Fitting a nanobody to a GYD domain-containing protein

A surface rich in alanine offers a binder little to grip, and polar side chains nearby are costly to bury without hydrogen-bond partners. This is the problem posed by a largely helical site on a GYD domain-containing protein from a Chloroflexota bacterium. Nothing here is measured: all structures and effects are computed predictions.

Target: MAYFLIQATYKPESWANQIEDPRSVEDRIRPAIQALGGRLDSAYYAFGEADVVAIAEFPSNDSAGAFSVMVTAAGAVKSVKTTPLMTVNEGMEMMKKAGKSAGKYKAPLSAQKVTSG

Starting nanobody: QVQLAESGGGLVQAGGSLRLSCAASGRTISTFLLGWFRQAPGKERDFVAGIVGAEDFTYYADSVKGRFTITRDNYKNTLYLQMDSLKPEDTAVYYCKGVKLSSRDGGVYEVWGQGTLVTVSS

A model of the two together, with the target as the first chain:
């Protein structure tokens, strides 16, 4: 399971329909997320570029991608953006791996350094 | 408008196989997001396998990968779960679920079957 940030923007017609029949955004999306093997962690309405922001777990990039494509193809959203996330602990392990490799990677020098010795 | 009915559960020894069926009535399931879930005693329903799209793109829980196979037959309007190499921890009530995505408001129509019991003895 991996975490994903999902940001969606509704079409105006979808907003109009939602006003006529208001339902929790969680109830609207949780069953589809679950059917793809995922779990909805949290969801929020937002009043910026995105209309809904959600965090969900999915078994793979493929299943998260399938959710995003199916939501878009269903026709109620104008756009959806899916960003893979790392937990803080996963980020720390990534940094440790990068640190172990950094001494082996030799970037081209810009030749601007002054030797302190 | 859609009713789902599972069948094929029963008692089986560890290492054995079972095939579950989920017959749909009312409408075709070819446009549905379909899946199997299971609920062990005292636990929440857990995802087992899902199938989506015209090309039958499949997803599996880690605990069943390589052992279970989800398929569907659109002509018979039936979803299947082939369960091989069964283990005692697979003991649960198995449910099929269908989801249709709404173009109206981005929501879903959800339907569940009644469940079928699978017991795996050691």
């Amino acid at each position: 399971m991996a975490y994903f940030l999902i940001q969606a923007t509704y079409k105006p017609e979808s907003w109009a329909n939602q006003i006529e029949d208001p339902r929790s955004v969680e109830d609207r999306i949780r069953p589809a997320i679950q059917a793809l093997g995922g779990r909805l962690d949290s969801a929020y309405y937002a009043f910026g570029e995105a209309d809904v922001v959600a965090i969900a777990e999915f078994p793979s990039n493929d299943s998260a991608g399938a959710f995003s494509v199916m939501v878009t193809a269903a026709g109620a959203v104008k756009s959806v953006k899916t960003t893979p996330l790392m937990t803080v602990n996963e980020g720390m392990e990534m940094m440790k791996k990068a640190g172990k490799s950094a001494g082996k990677y030799k970037a081209p020098l810009s030749a601007q350094k002054v030797t302190s010795g | 408008q859609v009713q789902l009915a599972e069948s094929g559960g029963g008692l089986v020894q560890a290492g054995g196989s079972l095939r579950l069926s989920c017959a749909a009535s009312g409408r075709t399931i070819s446009t549905f997001l379909l899946g199997w879930f299971r609920q062990a005693p005292g636990k929440e329903r857990d995802f087992v396998a899902g199938i989506v799209g015209a090309e039958d793109f499949t997803y599996y829980a880690d605990s069943v990968k390589g052992r279970f196979t989800i398929t569907r037959d659109n002509y018979k309007n039936t979803l299947y779960l082939q369960m091989d190499s069964l283990k005692p921890e697979d003991t649960a009530v198995y449910y099929c679920k269908g989801v249709k995505l709404s173009s109206r408001d981005g929501g879903v129509y959800e339907v569940w079957g009644q469940g079928t019991l699978v017991t795996v003895s050691s």

Numbering is sequential along each chain, without an antibody scheme. Mutations are always in the nanobody, and each design is compared with the reference, the best design so far. The starting nanobody, our first reference, has no reliably modelled binding position.

We begin with valine 52 to isoleucine in CDR2, and predicted binding is essentially unchanged. The model places neither version confidently, so there are no contacts to interpret. Valine stays.

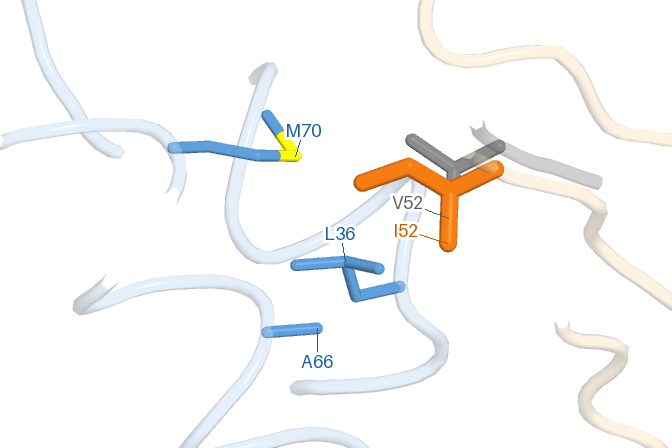
Valine 52 to isoleucine near Leu36, Ala66 and Met70, with the old side chain gray, the new one orange and target residues blue. Here and below, any dashes link polar atoms that lie close in one sampled model; the text goes by what most predictions agree on, which may be fewer bonds.

The next design pairs tyrosine 59 to aspartate in CDR2 with arginine 104 to tyrosine in CDR3. The predicted effect is negative. With the binding position still uncertain, neither mutation can be singled out, and both are dropped.

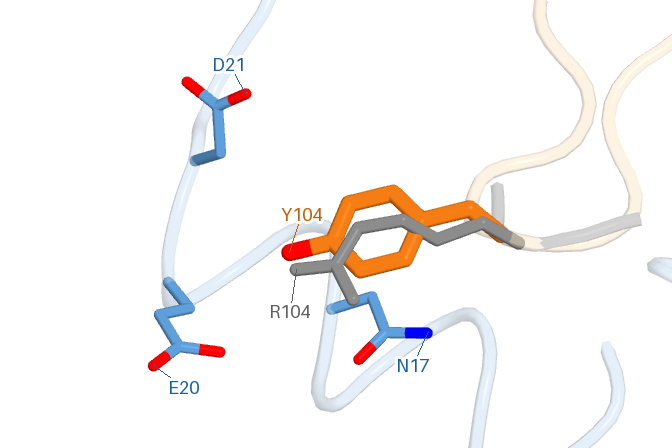
Arginine 104 to tyrosine beside the target's Asn17, Glu20 and Asp21.

Phenylalanine 57 to tryptophan in CDR2, together with valine 108 to alanine in CDR3, is predicted to boost binding greatly. A well-defined complex appears. Trp57 rests on the target's Ala66, while Ala108 packs against target Pro31 and uses its backbone to hydrogen-bond with Arg23 and the backbone of Arg28. A smaller side chain may let the loop approach closely, though the two mutations share the credit. This becomes the reference.

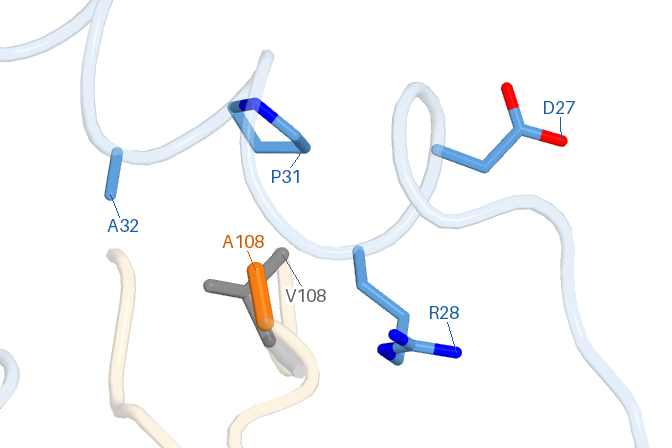
Valine 108 to alanine beside the target's Asp27, Arg28, Pro31 and Ala32.

Within CDR3, leucine 101 to isoleucine and aspartate 105 to serine together have a neutral predicted effect. Ile101 meets the same target residues as leucine: Met70, Val71 and Ala74. Asp105 packed on target Gln18, whereas Ser105 makes backbone hydrogen bonds to Ser14, Gln18 and Arg28. These bring no evident gain, and the reference stands.

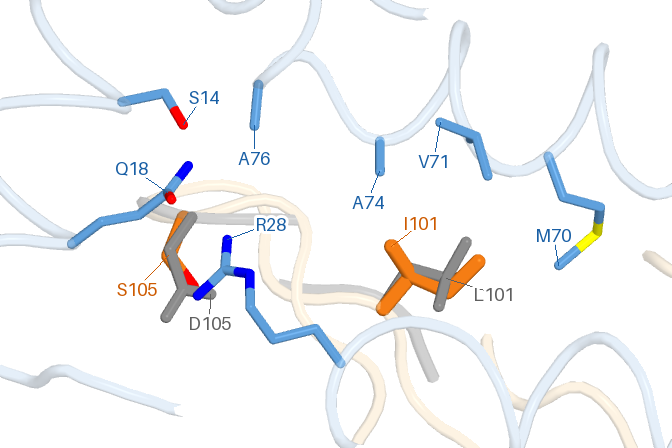
Leucine 101 to isoleucine and aspartate 105 to serine, with the target's Ser14, Gln18, Arg28, Met70, Val71 and Ala74.

With leucine 33 to serine in CDR1 and serine 103 to threonine in CDR3, predicted binding is weaker. Leu33 nestles among the target's Ala32, Ala35, Leu36 and Met70, but the small, polar serine only grazes Met70. Position 103 stays at the fringe either way, so lost hydrophobic packing is the likelier cause. Neither mutation is kept.

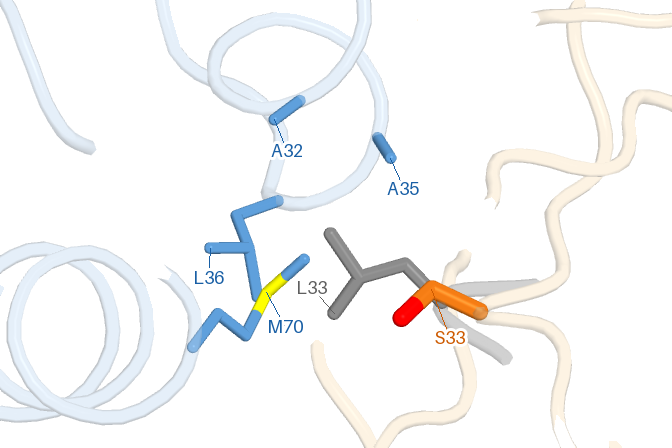
Leucine 33 to serine among the target's Ala32, Ala35, Leu36 and Met70.

Combining valine 52 to asparagine with glycine 107 to asparagine in CDR3 is expected to hurt badly, and the model loses confidence in the complex. Val52 lay against target Met70, a poor partner for an amide. Gly107 skimmed target Arg23 and Arg28, where the loop may need glycine's flexibility. Either could be responsible, and both are discarded.

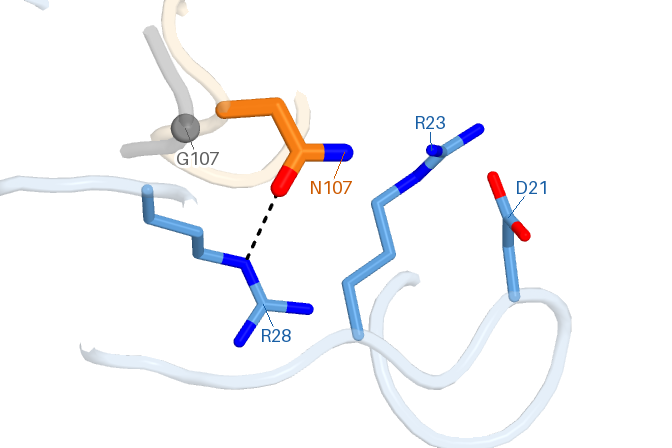
Glycine 107 to asparagine near the target's Asp21, Arg23 and Arg28.

Arginine 104 to tyrosine, now alone, leaves predicted binding about level. Tyrosine gives up a salt bridge to target Glu20 and one hydrogen bond to Asn17, but keeps the backbone bond and packing with Asn17. The charge pair seems dispensable, perhaps because water competes for it. Arginine remains.

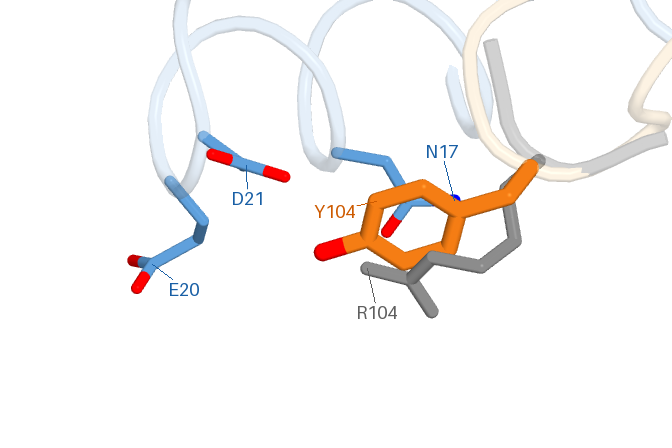
Arginine 104 to tyrosine with the target's Asn17, Glu20 and Asp21.

Another design joins leucine 33 to proline with valine 52 to isoleucine, and is predicted to diminish binding. Ile52 extends its reach from target Met70 to Leu36 and Ala66, but Pro33 retains only Met70. The nanobody's framework residues Phe37 and Phe47 also lose some packing. As with serine, removing Leu33 is a plausible cause, and the pair is set aside.

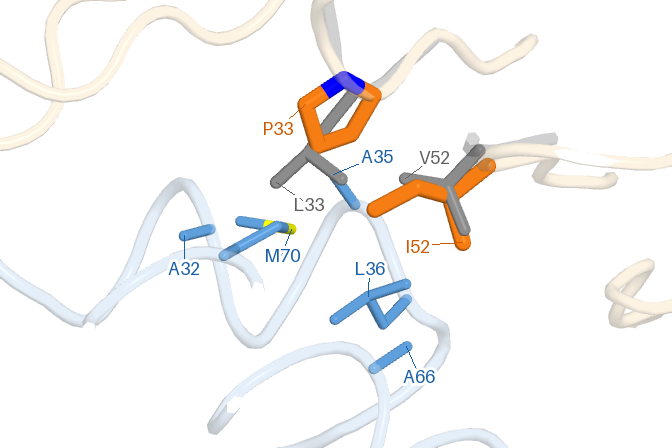
Leucine 33 to proline and valine 52 to isoleucine, with the target's Ala32, Ala35, Leu36, Ala66 and Met70.

For valine 52 to tyrosine, the predicted effect is positive. Both residues pack on target Met70, but an aromatic ring offers methionine's polarizable sulfur a broad face, which may explain the gain. Elsewhere, the nanobody's Arg104 adds a backbone hydrogen bond to target Ser14, and its Tyr59 loses a bond to the backbone of target Asp62. Tyr52 joins the reference.

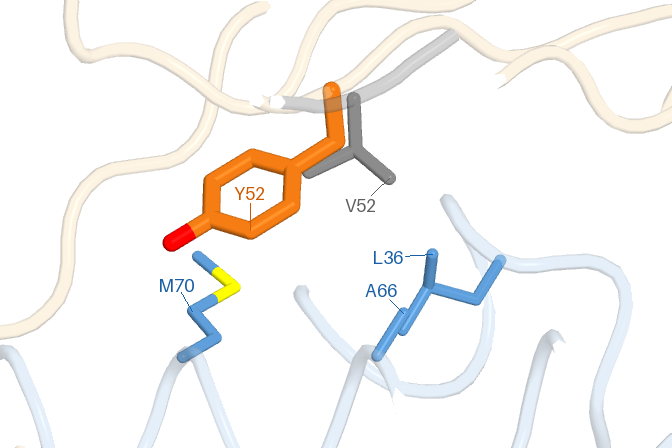
Valine 52 to tyrosine near the target's Leu36, Ala66 and Met70.

Tyrosine 59 to phenylalanine makes predicted binding stronger. The ring keeps its contacts with target Leu36, Asp62 and Ser63 and adds Ala66, while neighboring Trp57 now reaches target Val69. The hydroxyl had already lost its bond to the target, so removing it probably lets the ring settle closer at little cost. Phe59 is carried forward.

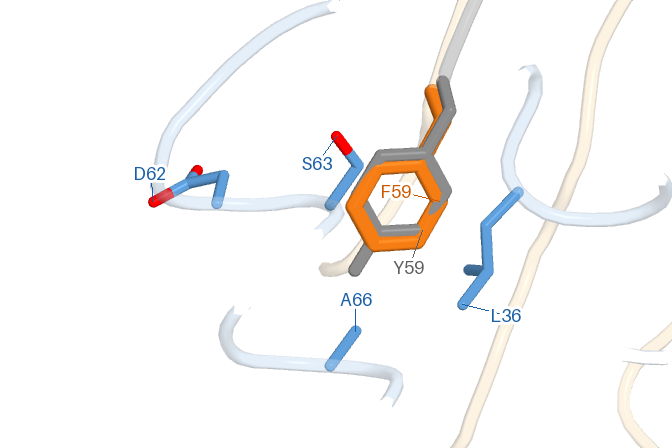
Tyrosine 59 to phenylalanine beside the target's Leu36, Asp62, Ser63 and Ala66.

Alanine 108 to tyrosine has a strongly negative predicted effect. The backbone hydrogen bonds survive, and the ring spreads beyond target Pro31 onto Arg28, Ala32, Met70 and Val71. However, the nanobody's Val99 and Leu101 both lose Met70. The new contacts seem to displace better ones, so alanine stays.

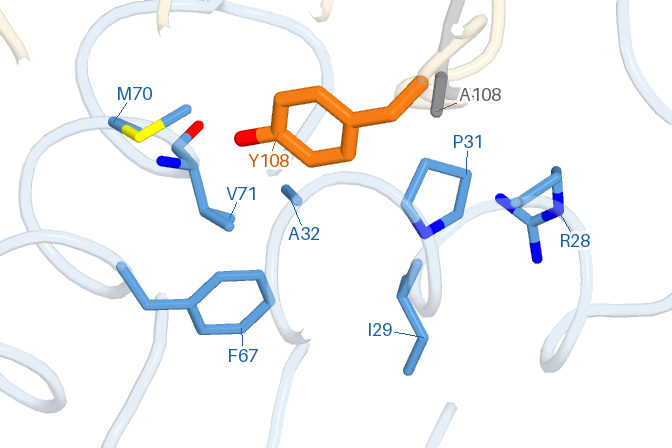
Alanine 108 to tyrosine among the target's Arg28, Pro31, Ala32, Met70 and Val71.

Predicted binding is much weaker with valine 99 to asparagine in CDR3, and no dependable complex remains. Valine sat against the target's Pro31, Ala32 and Met70. Asparagine is similar in size, but its amide would probably shed water there without finding new partners. Valine is retained.

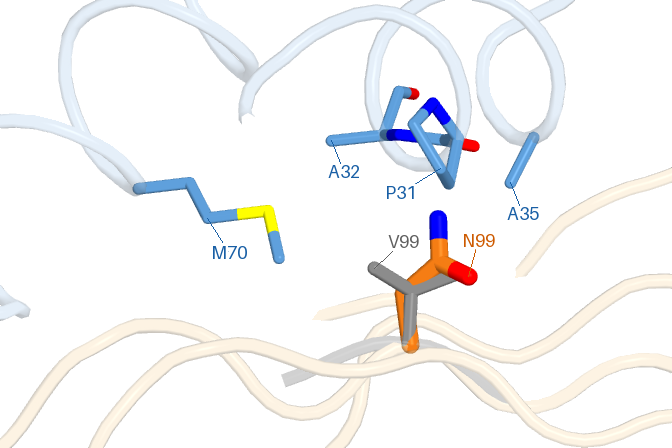
Valine 99 to asparagine, laid onto the reference pose, with the target's Pro31, Ala32, Ala35 and Met70.

Alanine 108 to valine, a return to the starting residue, is expected to hurt. Valine still touches target Pro31 but loses the backbone hydrogen bonds to Arg23 and Arg28, and the nanobody's Val99 slips off Met70. Its branched side chain may hold the loop away. This isolates a benefit from alanine, which is kept.

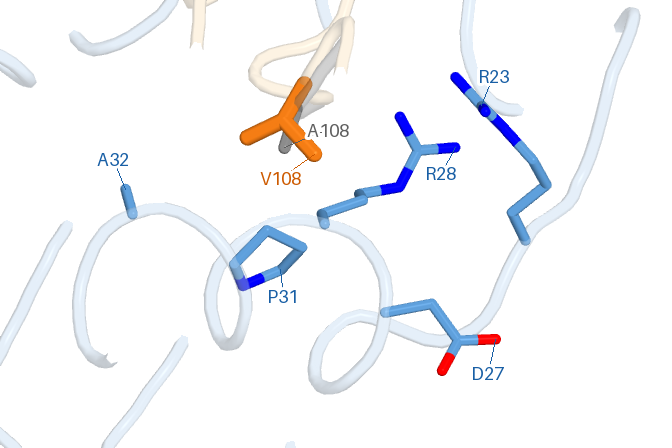
Alanine 108 to valine near the target's Arg23, Arg28, Pro31 and Ala32.

Tyrosine 52 to phenylalanine makes little difference to predicted binding. Either ring packs on target Met70, suggesting that the earlier gain came from the ring and owed little to the hydroxyl. The reference keeps tyrosine.

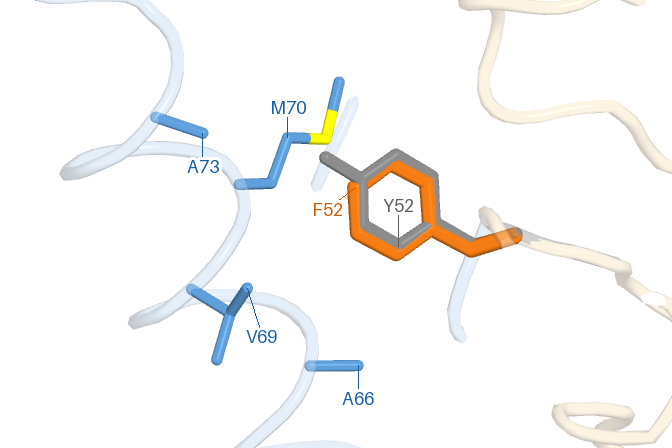
Tyrosine 52 to phenylalanine with the target's Ala66, Val69, Met70 and Ala73.

Leucine 33 to tryptophan plus alanine 108 to proline is predicted to diminish binding sharply, leaving the nanobody's placement uncertain. Tryptophan may overfill leucine's space among target Ala32, Ala35, Leu36 and Met70. Proline lacks a backbone NH and could disrupt the bonds to target Arg23 and Arg28. Their effects cannot be separated, and neither is adopted.

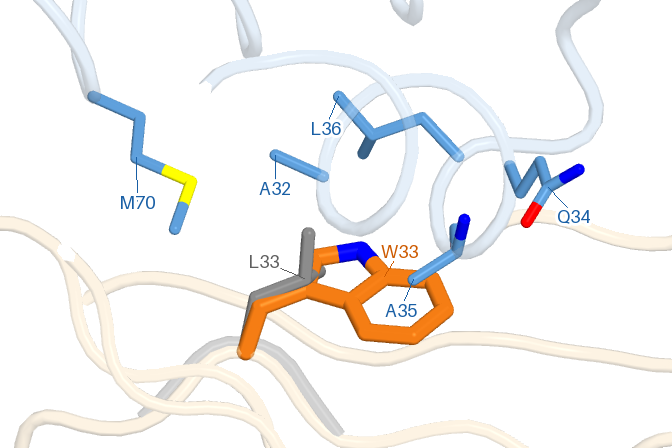
Leucine 33 to tryptophan, laid onto the reference pose, with the target's Ala32, Ala35, Leu36 and Met70.

The predicted effect of aspartate 105 to threonine is negligible. Threonine keeps contact with target Gln18 and adds Asn17, but forfeits the salt bridge that aspartate makes with Arg28 in this reference. That charge pair also appears optional, and the reference is unchanged.

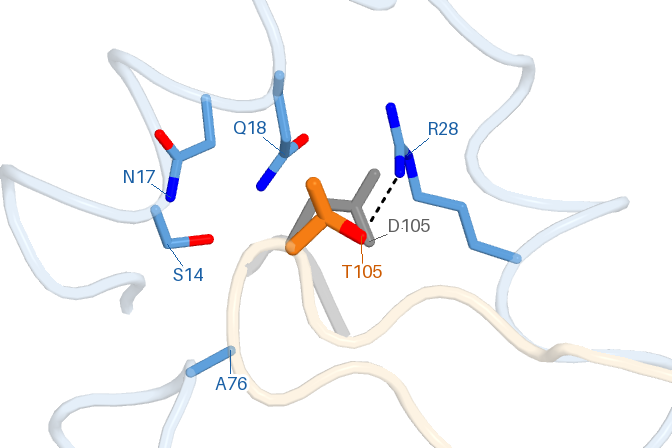
Aspartate 105 to threonine near the target's Ser14, Asn17, Gln18 and Arg28.

The best design overall carries Tyr52, Trp57, Phe59 and Ala108. Its interface is confidently modelled, and its predicted binding is far stronger than at the start.

Final nanobody: QVQLAESGGGLVQAGGSLRLSCAASGRTISTFLLGWFRQAPGKERDFVAGIYGAEDWTFYADSVKGRFTITRDNYKNTLYLQMDSLKPEDTAVYYCKGVKLSSRDGGAYEVWGQGTLVTVSS

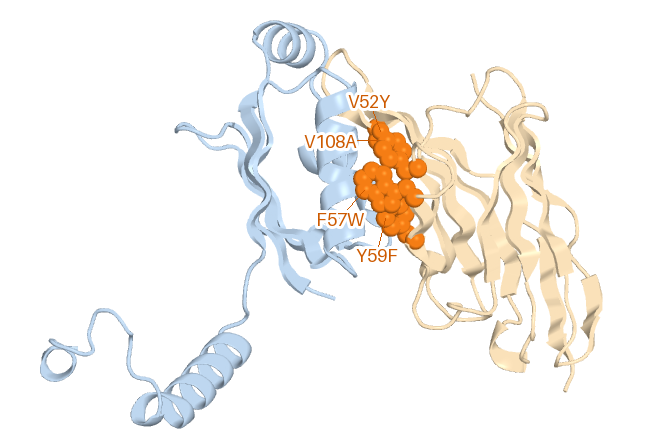
The final complex, with the target pale blue, the nanobody pale orange and the mutated side chains as orange spheres.

The predictions favor a binder that covers the target's hydrophobic patch around Pro31, Ala32, Ala35, Leu36 and Met70 with closely fitting nonpolar side chains. In this nanobody, those are Leu33, Val99 and leucine or isoleucine at 101, supported by framework Phe37 and Phe47. CDR2 is best served by aromatics: tyrosine or phenylalanine at 52 against Met70, and Trp57 and Phe59 around Ala66.

Position 108 favors small alanine, with its backbone free to bond to target Arg23 and Arg28, while positions 104 and 105 tolerate losing their charge. The predictions argue against polar residues in the hydrophobic patch, proline at 33 or 108, and extra bulk that displaces existing packing.